# An antibody Fv against ribosomal protein L27

A surface that mixes basic side chains with exposed hydrophobic ones poses an awkward problem: a binder has to cover the greasy parts without stranding charges or backbone polar groups away from water. The target here, 60S ribosomal protein L27 from Neoptera, presented such a surface.

Target sequence: MRKIMKANKIVIVLSGRYAGRKAIIVKTVDDGGADKPFGHALVAGIDRYPRKVTKSMGKTKLKKKSKIKPFLKVLNYNHLMPTRYTASEITFDKLSPKDLKDPAKRKAHRFQTRVKFETSYKEGKNKWFFQKLRF

Starting Fv: VH: EVQLVQSGAEVKKPGSSVKVSCKASGGTFSGLGASWVRQAPGQGLEWMGAIDLKSGTTNYAQKFQGRVTITADESTSTAYMELSSLRSEDTAVYYCARIVIEIGLMIYWGQGTLVTVSS VL: NFMLTQPHSVSESPGKTVTISCTRSSGSITKDSVQWYQQRPGSAPTTVIYEDSLRPSGVPDRFSGSIDSSSNSASLTISGLKTEDEADYYCQSADRSERILVFGGGTKLTVL

The two are predicted to dock like this:
């Protein structure tokens, strides 16, 4: 379990508001201290998935279809299910759980996350992560 | 941890319908799908269908298309499966499960409900 | 539609290793995730392997899953067999073109 839960692993959220959503592990805290007896992770996930785009789209339509609504949340490992996928070329170097408690820092990081996700999507990277899968 | 509790065993006559319930406790109901799988005596597992609990979208196995209806009630944390036009070959244990639709994994299973169809 | 074919039964002695195969009839086994479920007599199934090779919390590491694309099959391997491993085992995958799930026929494991 713990060896699977590491930075850039793609997980599925199992409970709460974002249950069923895909997310990327940003940072893990594996030790169960007195105030947090279970392992947990900061995740950056997709609340609203982008729509399909084509090479023939105009600049305005492409931007509209590529919009992604991300979320940032700290979740217990029990609420995360690791997948076989790992996100490539997306980094979250200065993001920590403490930053989410400050509204200004949270807003800034959410915006940066949106930019990173939209860039990865437009470059055709991490395709599985950006698919809204249904059967 | 989510626990799924299903309704009790039923005995039905051919031509009737059955509706089996599956109540979740110990966690939020929304977010994961609900899936139904049956198992006839001495036989293997057979997938019947699933519902995406957020959108209400359903998918059914072709064998059951037109006879099965899967629904959910978020206010009671309960999923339902209704199978109509029952035949003797529908005698089986019916399991509910919560499903991670993205990978097709059933992760929490109910205890099963025996439905016996006999004249 | 594709089918998943498993042997009807396998047996092996305690402490030994057994492998249960799951062969996909059409399309690549690698196209969709393969899950493995254990079902003891009179009980609901439980997950022992998901996403081809991952174990849920609480499943012993003597359970492992693998994919062989050359034979178009998945395998469940159980090492250090215990009498408690005696159960039916099912593989399962998705047929995304038909938007359905597919179970293998099941394998009865006997631990002699």
């Amino acid at each position: 379990m713990r060896k699977i839960m590491k930075a850039n692993k793609i997980v599925i959220v199992l409970s709460g508001r974002y249950a069923g959503r895909k997310a990327i592990i940003v940072k893990t805290v594996d030790d169960g201290g007195a105030d947090k007896p279970f392992g947990h992770a900061l995740v950056a996930g997709i609340d609203r998935y982008p729509r399909k785009v084509t090479k023939s789209m105009g600049k305005t339509k492409l931007k509209k279809k590529s919009k992604i609504k991300p979320f940032l949340k700290v979740l217990n490992y029990n609420h995360l299910m690791p997948t076989r996928y790992t996100a490539s070329e997306i980094t979250f170097d200065k993001l920590s759980p403490k930053d989410l408690k400050d509204p200004a820092k949270r807003k800034a990081h959410r915006f940066q996350t949106r930019v990173k996700f939209e860039t990865s999507y437009k470059e055709g990277k991490n395709k599985w992560f950006f698919q809204k899968l249904r059967f | 941890e989510v626990q799924l509790v299903q309704s009790g065993a039923e005995v039905k006559k051919p031509g009737s319908s059955v509706k089996v319930s599956c109540k979740a406790s110990g966690g939020t109901f929304s977010g994961l799908g609900a899936s139904w799988v049956r198992q006839a005596p001495g036989q293997g597992l057979e997938w019947m269908g699933a519902i995406d609990l957020k959108s209400g979208t359903t998918n059914y196995a072709q064998k059951f298309q037109g006879r099965v209806t899967i629904t959910a009630d978020e206010s009671t944390s309960t999923a339902y499966m209704e199978l109509s036009s029952l035949r003797s070959e529908d005698t089986a244990v019916y399991y509910c499960a919560r499903i991670v639709i993205e990978i097709g994994l059933m992760i929490y299973w109910g205890q099963g409900t025996l439905v016996t169809v006999s004249s | 539609n594709f089918m998943l074919t498993q042997p009807h039964s396998v047996s092996e002695s305690p402490g030994k290793t057994v492998t249960i195969s799951c062969t996909r009839s059409s399309g690549s086994i690698t196209k969709d995730s393969v899950q493995w479920y254990q079902q003891r007599p009179g009980s609901a199934p439980t997950t022992v392997i998901y996403e081809d090779s991952l174990r849920p919390s609480g499943v012993p590491d003597r359970f492992s899953g693998s994919i062989d694309s050359s034979s178009n099959s998945a395998s469940l391997t159980i090492s250090g067999l215990k009498t408690e491993d005696e159960a039916d085992y099912y593989c399962q995958s998705a047929d995304r073109s038909e938007r359905i799930l597919v179970f293998g026929g099941g394998t009865k494991l006997t631990v002699l």

All structures were modelled, and every effect on binding came from computation rather than experiment. Numbering is sequential along each chain, not by an antibody scheme. Binder residues are marked heavy or light, and unmarked residues are the target's. The parent is the best design at the time of each trial.

## The target's C-terminus and Arg84

For heavy Thr28Gln + heavy Ile101Met, predicted binding was essentially unchanged from the parent. The glutamine lay against Ser15 and Gly16, which threonine had only grazed. The methionine kept isoleucine's contacts with Arg134 and Phe135 and added a main-chain hydrogen bond to the latter, while heavy Asp52 gained a salt bridge to Arg134. Losses may have offset this, since heavy Asn59 left Phe135 and heavy Glu102 left Ile12. The parent was kept.

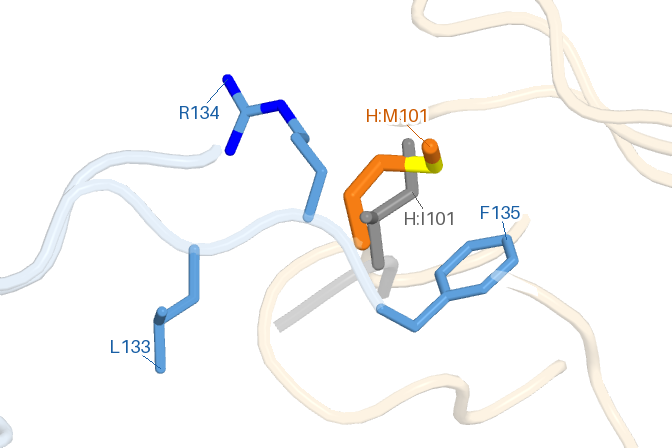
Heavy Ile101Met beside Leu133, Arg134 and Phe135, with the old side chain gray, the new one orange and target residues blue. Throughout, dashed lines are the polar contacts of just the one model drawn; the discussion ignores those that don't recur across predictions.

Making light Glu51Val sent predicted binding sharply down. The glutamate had held Arg84 through packing, a salt bridge and a hydrogen bond to its backbone. Valine can supply neither polar interaction, a plausible cause, although the variant could not be placed reliably on the target.

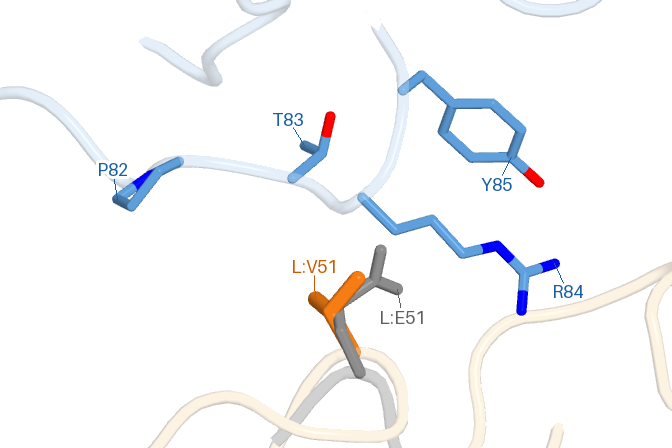
Light Glu51Val with the target stretch from Pro82 to Tyr85.

## The rim of the site

The heavy Lys54Arg + light Asp32Ser + light Asp52Asn variant was predicted to bind about as well as the parent. The arginine lost lysine's hydrogen bond to the Arg17 backbone and stayed near the like charge of Arg21. Light position 32 only brushed Arg84 before and after, and the asparagine gave up a salt bridge to Arg84, suggesting that this bridge was dispensable.

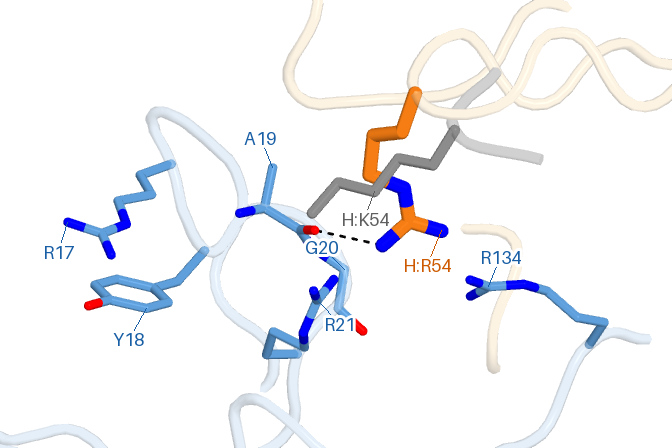
Heavy Lys54Arg with Arg17 through Arg21 and Arg134.

Following heavy Ser30Arg + light Ile100Val, the complex showed much the same modelled binding. Serine had skimmed Ala19, and arginine found no lasting partner; valine, like isoleucine, hardly reached Phe135. Heavy Asn59 slipped off Phe135, and heavy Glu102 off Ile12 and Leu133, without evident cost.

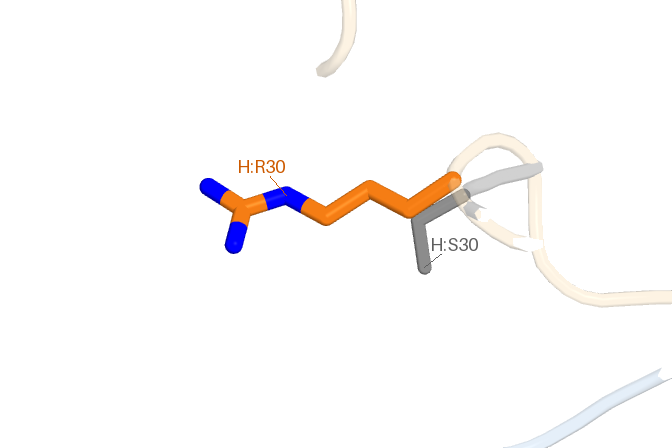
Heavy Ser30Arg, with no target residue near enough to draw.

The complex with light Ser57Ile was computed to be about as tight as the parent's. Isoleucine rested on Met1, which serine had scarcely met, but a probably mobile chain end may offer little to grip. None of these rim variants replaced the parent.

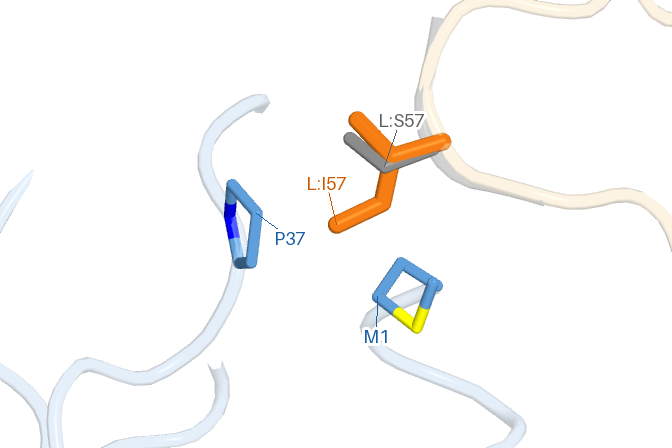
Light Ser57Ile near Met1 and Pro37.

## Around Leu14 and Met81

For heavy Leu32Asn + heavy Ala50Phe + heavy Ile103Met, predicted binding deteriorated relative to the parent. Methionine settled onto Ile12, Met81 and Thr83, where isoleucine had made only glancing contacts, and heavy Thr28 gained Ser15. However, asparagine lost leucine's packing on Leu14, and heavy Glu102 left Ile12. Phenylalanine contacted Phe135 as alanine had, but heavy Trp47 and heavy Asn59 no longer did. Lost hydrophobic cover and crowding at Phe135 were both possible causes.

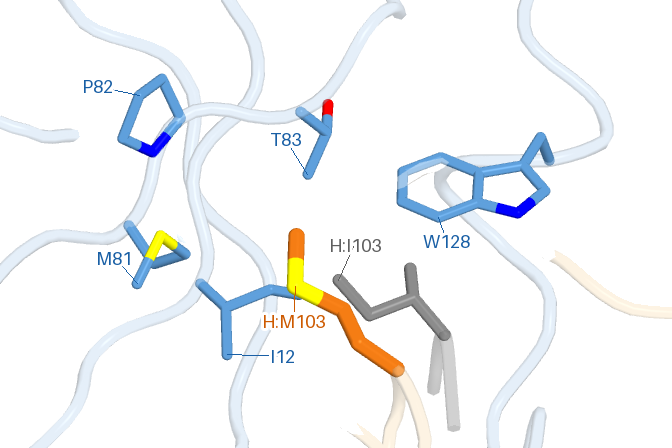
Heavy Ile103Met among Ile12, Met81, Thr83 and Trp128.

Introducing heavy Asp52Glu + light Asp32Glu + light Glu51Tyr lowered predicted binding. Neither new glutamate held a steady contact, though the aspartates had done little either. Tyrosine lay against Arg84 and Tyr85 but lacked the original salt bridge and backbone hydrogen bond, and heavy Glu102 again left Ile12. Together with the valine result, this suggested that packing alone was insufficient at light position 51.

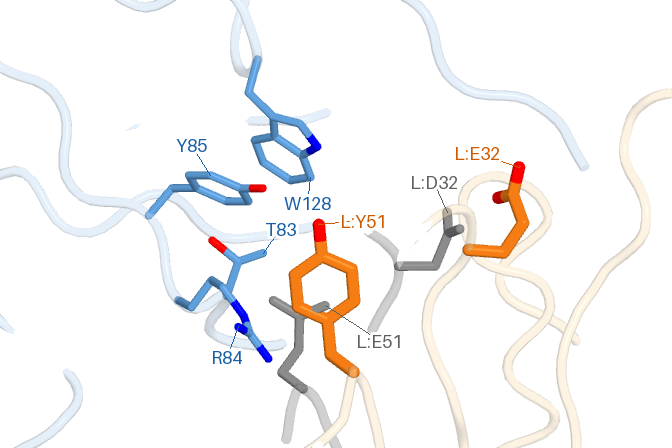
Light Glu51Tyr and light Asp32Glu with Thr83, Arg84, Tyr85 and Trp128.

The heavy Asn59Met + heavy Leu105Met + light Tyr50His variant was expected to bind far less avidly than the parent. Originally, the asparagine contacted Phe135, the leucine and tyrosine covered Met81, and the tyrosine hydrogen-bonded to the Pro82 backbone. A shorter histidine might miss that bond, but no trustworthy model of the complex emerged, and the blame could not be apportioned.

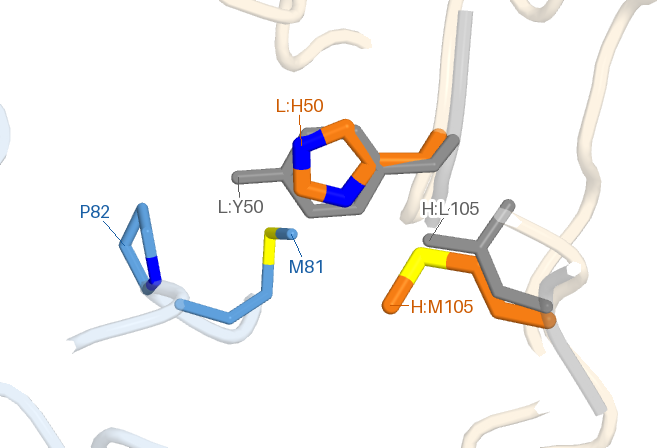
Light Tyr50His and heavy Leu105Met beside Met81 and Pro82.

Following heavy Lys54Arg + heavy Ile107Leu, the complex showed improved predicted binding, and this variant became the parent. Arginine hydrogen-bonded to the backbone of Gly20 instead of Arg17, and the close approach to Arg21 disappeared. Leucine covered Leu14 and Met81 as isoleucine had, perhaps with a better fit. The same arginine had appeared in a neutral trial, so either the leucine or the pairing may have mattered.

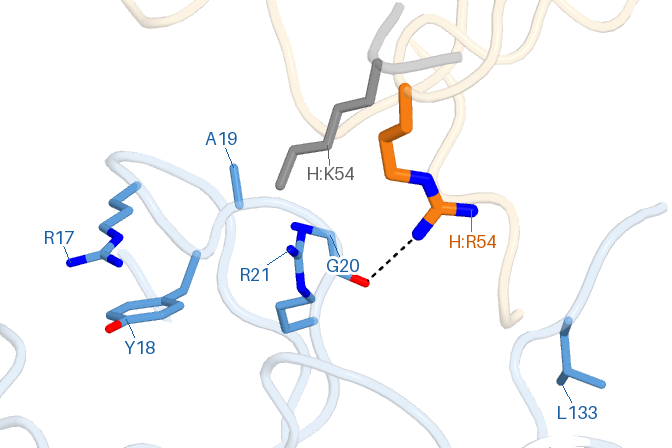
Heavy Lys54Arg with Arg17 through Arg21 and Leu133.

## CDR-L2 and CDR-H3

The complex with light Leu54Trp was predicted to be far weaker than the parent's. Leucine had sat on Thr83, whereas tryptophan lay against Ile4, and light Arg96 lost a hydrogen bond to the Arg134 backbone. The indole was probably too bulky for the leucine's place.

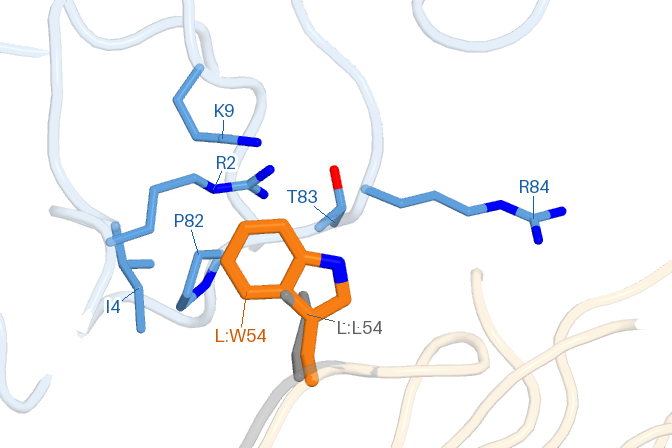
Light Leu54Trp with Ile4, Lys9, Thr83 and their neighbours.

For heavy Tyr108Trp, computed binding stayed about level, and the parent was retained. The larger ring rested on Leu14, which tyrosine had only just reached, but the bond from light Arg96 to Arg134 was again lost. Losing that bond was therefore unlikely to explain the previous trial alone.

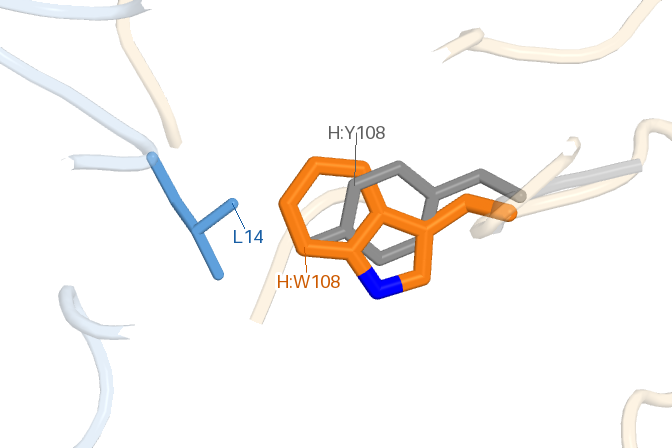
Heavy Tyr108Trp beside Leu14.

Making heavy Gly31Ile + heavy Glu102Ser + light Leu54Thr drove predicted binding far down and left no dependable binding geometry. In the parent, glycine lay just against Ala19 and Gly20, glutamate stretched over Ile12, Lys22 and Leu133, and leucine covered Thr83. Added bulk at the first site or lost reach at the others could have been responsible.

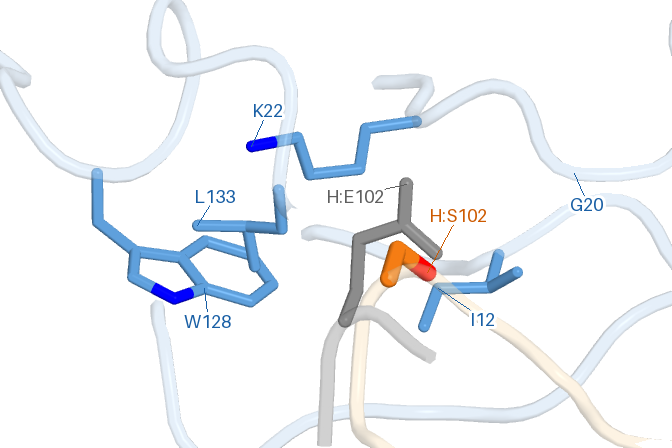
Heavy Glu102Ser with Ile12, Lys22, Trp128 and Leu133.

The heavy Ile99Phe + light Asp52Asn + light Ile100Val variant was predicted to bind more avidly than the parent and replaced it. Phenylalanine kept the contact with Phe135, now between aromatic rings; asparagine surrendered the Arg84 salt bridge, and valine just reached Phe135. Heavy Asn59 gained a hydrogen bond to the Phe135 backbone, and heavy Ile103 settled on Trp128. Meanwhile heavy Val100 left Met81, and heavy Ile101 and light Arg96 lost their Arg134 contacts. Both light mutations had appeared in neutral trials, making phenylalanine the likeliest contributor, though it was never tested alone.

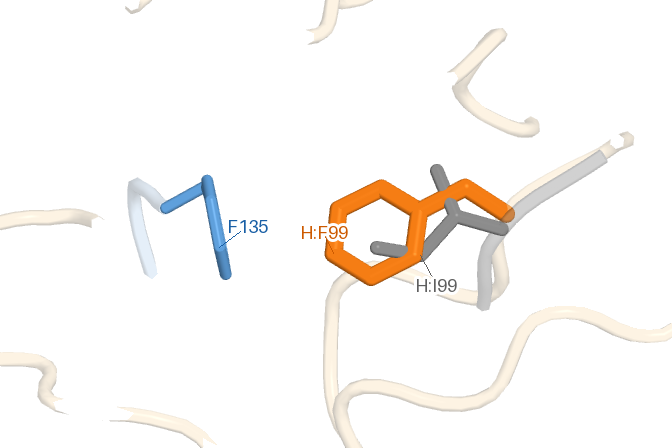
Heavy Ile99Phe beside Phe135.

Following heavy Leu107Arg + light Leu54Val, the complex showed impaired modelled binding. Arginine abandoned Leu14 and only grazed Met81, while the shorter valine lost Thr83 and scarcely reached Ile4. Heavy Val100 regained Met81, but heavy Ile103 left Trp128. Both mutations removed leucine packing, and a charge probably suited the Leu14 patch poorly.

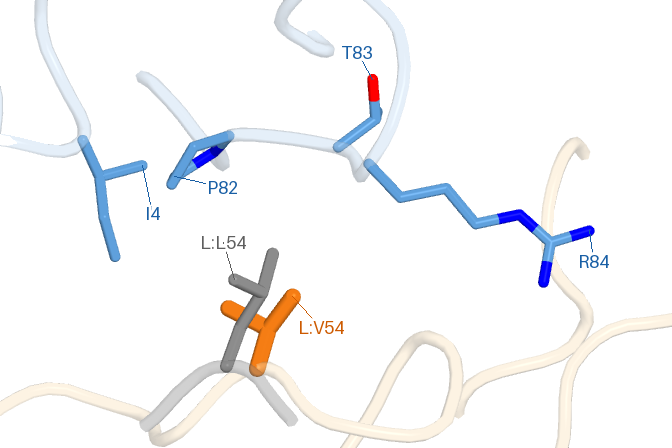
Light Leu54Val with Ile4, Pro82, Thr83 and Arg84.

The complex with heavy Gly104Ala was predicted to be tighter than the parent's, and the mutation was carried forward. Neither residue made steady contact with the target, although neighbouring heavy Ile103 shifted from Met81 to Thr83. The contacts did not readily explain the gain; alanine may have restricted the loop's flexibility.

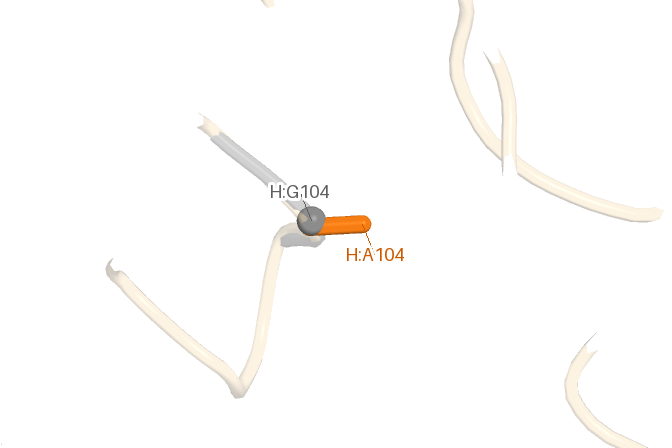
Heavy Gly104Ala, with no target residue close enough to show.

## Around Leu133 and Phe135

For heavy Arg54His + heavy Phe99Ile, predicted binding fell relative to the parent. Arginine had by now been bonding to the Leu133 backbone, whereas histidine merely brushed Lys132. Isoleucine still contacted Phe135, but heavy Asn59 lost its bond to that residue's backbone, and heavy Thr28 left Ser15. This fitted a role for both the long donor and the aromatic ring without separating them.

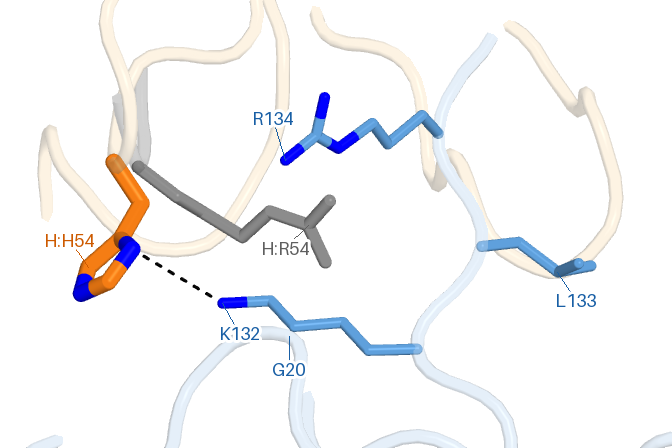
Heavy Arg54His with Gly20, Lys132, Leu133 and Arg134.

## The interface as a whole

The best design came from the heavy Gly104Ala trial and also carried heavy Lys54Arg + heavy Ile99Phe + heavy Ile107Leu + light Asp52Asn + light Ile100Val. It was predicted to bind far better than the starting Fv, with a confidently modelled interface.

Final Fv: VH: EVQLVQSGAEVKKPGSSVKVSCKASGGTFSGLGASWVRQAPGQGLEWMGAIDLRSGTTNYAQKFQGRVTITADESTSTAYMELSSLRSEDTAVYYCARFVIEIALMLYWGQGTLVTVSS VL: NFMLTQPHSVSESPGKTVTISCTRSSGSITKDSVQWYQQRPGSAPTTVIYENSLRPSGVPDRFSGSIDSSSNSASLTISGLKTEDEADYYCQSADRSERVLVFGGGTKLTVL

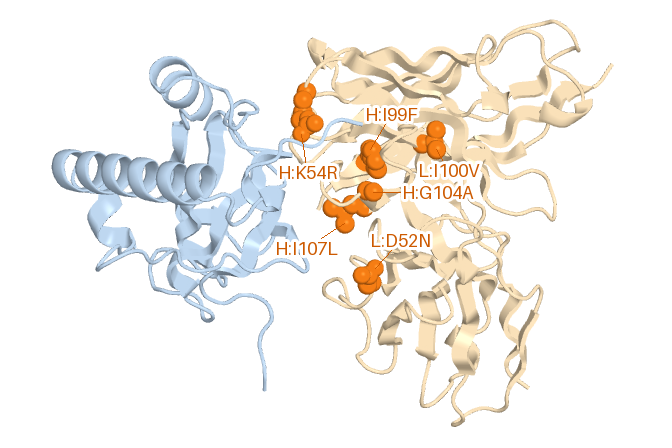
The final complex, with the target pale blue, the binder pale orange and side chains differing from the start as orange spheres.

The predictions favored well-fitted hydrophobic cover, secured by hydrogen bonds to the target's backbone. Phe135 was surrounded by heavy Trp47, heavy Ala50, heavy Asn59, heavy Phe99, light Arg99 and light Leu101, with a ring apparently preferred at heavy 99 and a small residue at heavy 50. Leucine suited heavy 107, over Leu14 and Met81, and light 54, over Thr83. Heavy Val100 covered Ile12, heavy Ile103 covered Thr83 and Trp128, and alanine outperformed glycine at heavy 104.

The favored polar residues could reach the main chain: light Tyr50 at Pro82, light Glu51 at Arg84, and heavy Arg54 and heavy Glu102 at Leu133, with the latter also pairing with Lys22. Extra packing at the rim brought no clear gain. The predictions argued against replacing light Glu51 with a hydrophobic residue or enlarging light Leu54 to tryptophan. Less certainly, because the mutations came in groups, they also disfavored shortening light Leu54, light Tyr50 or heavy Glu102, and placing a charge at heavy 107.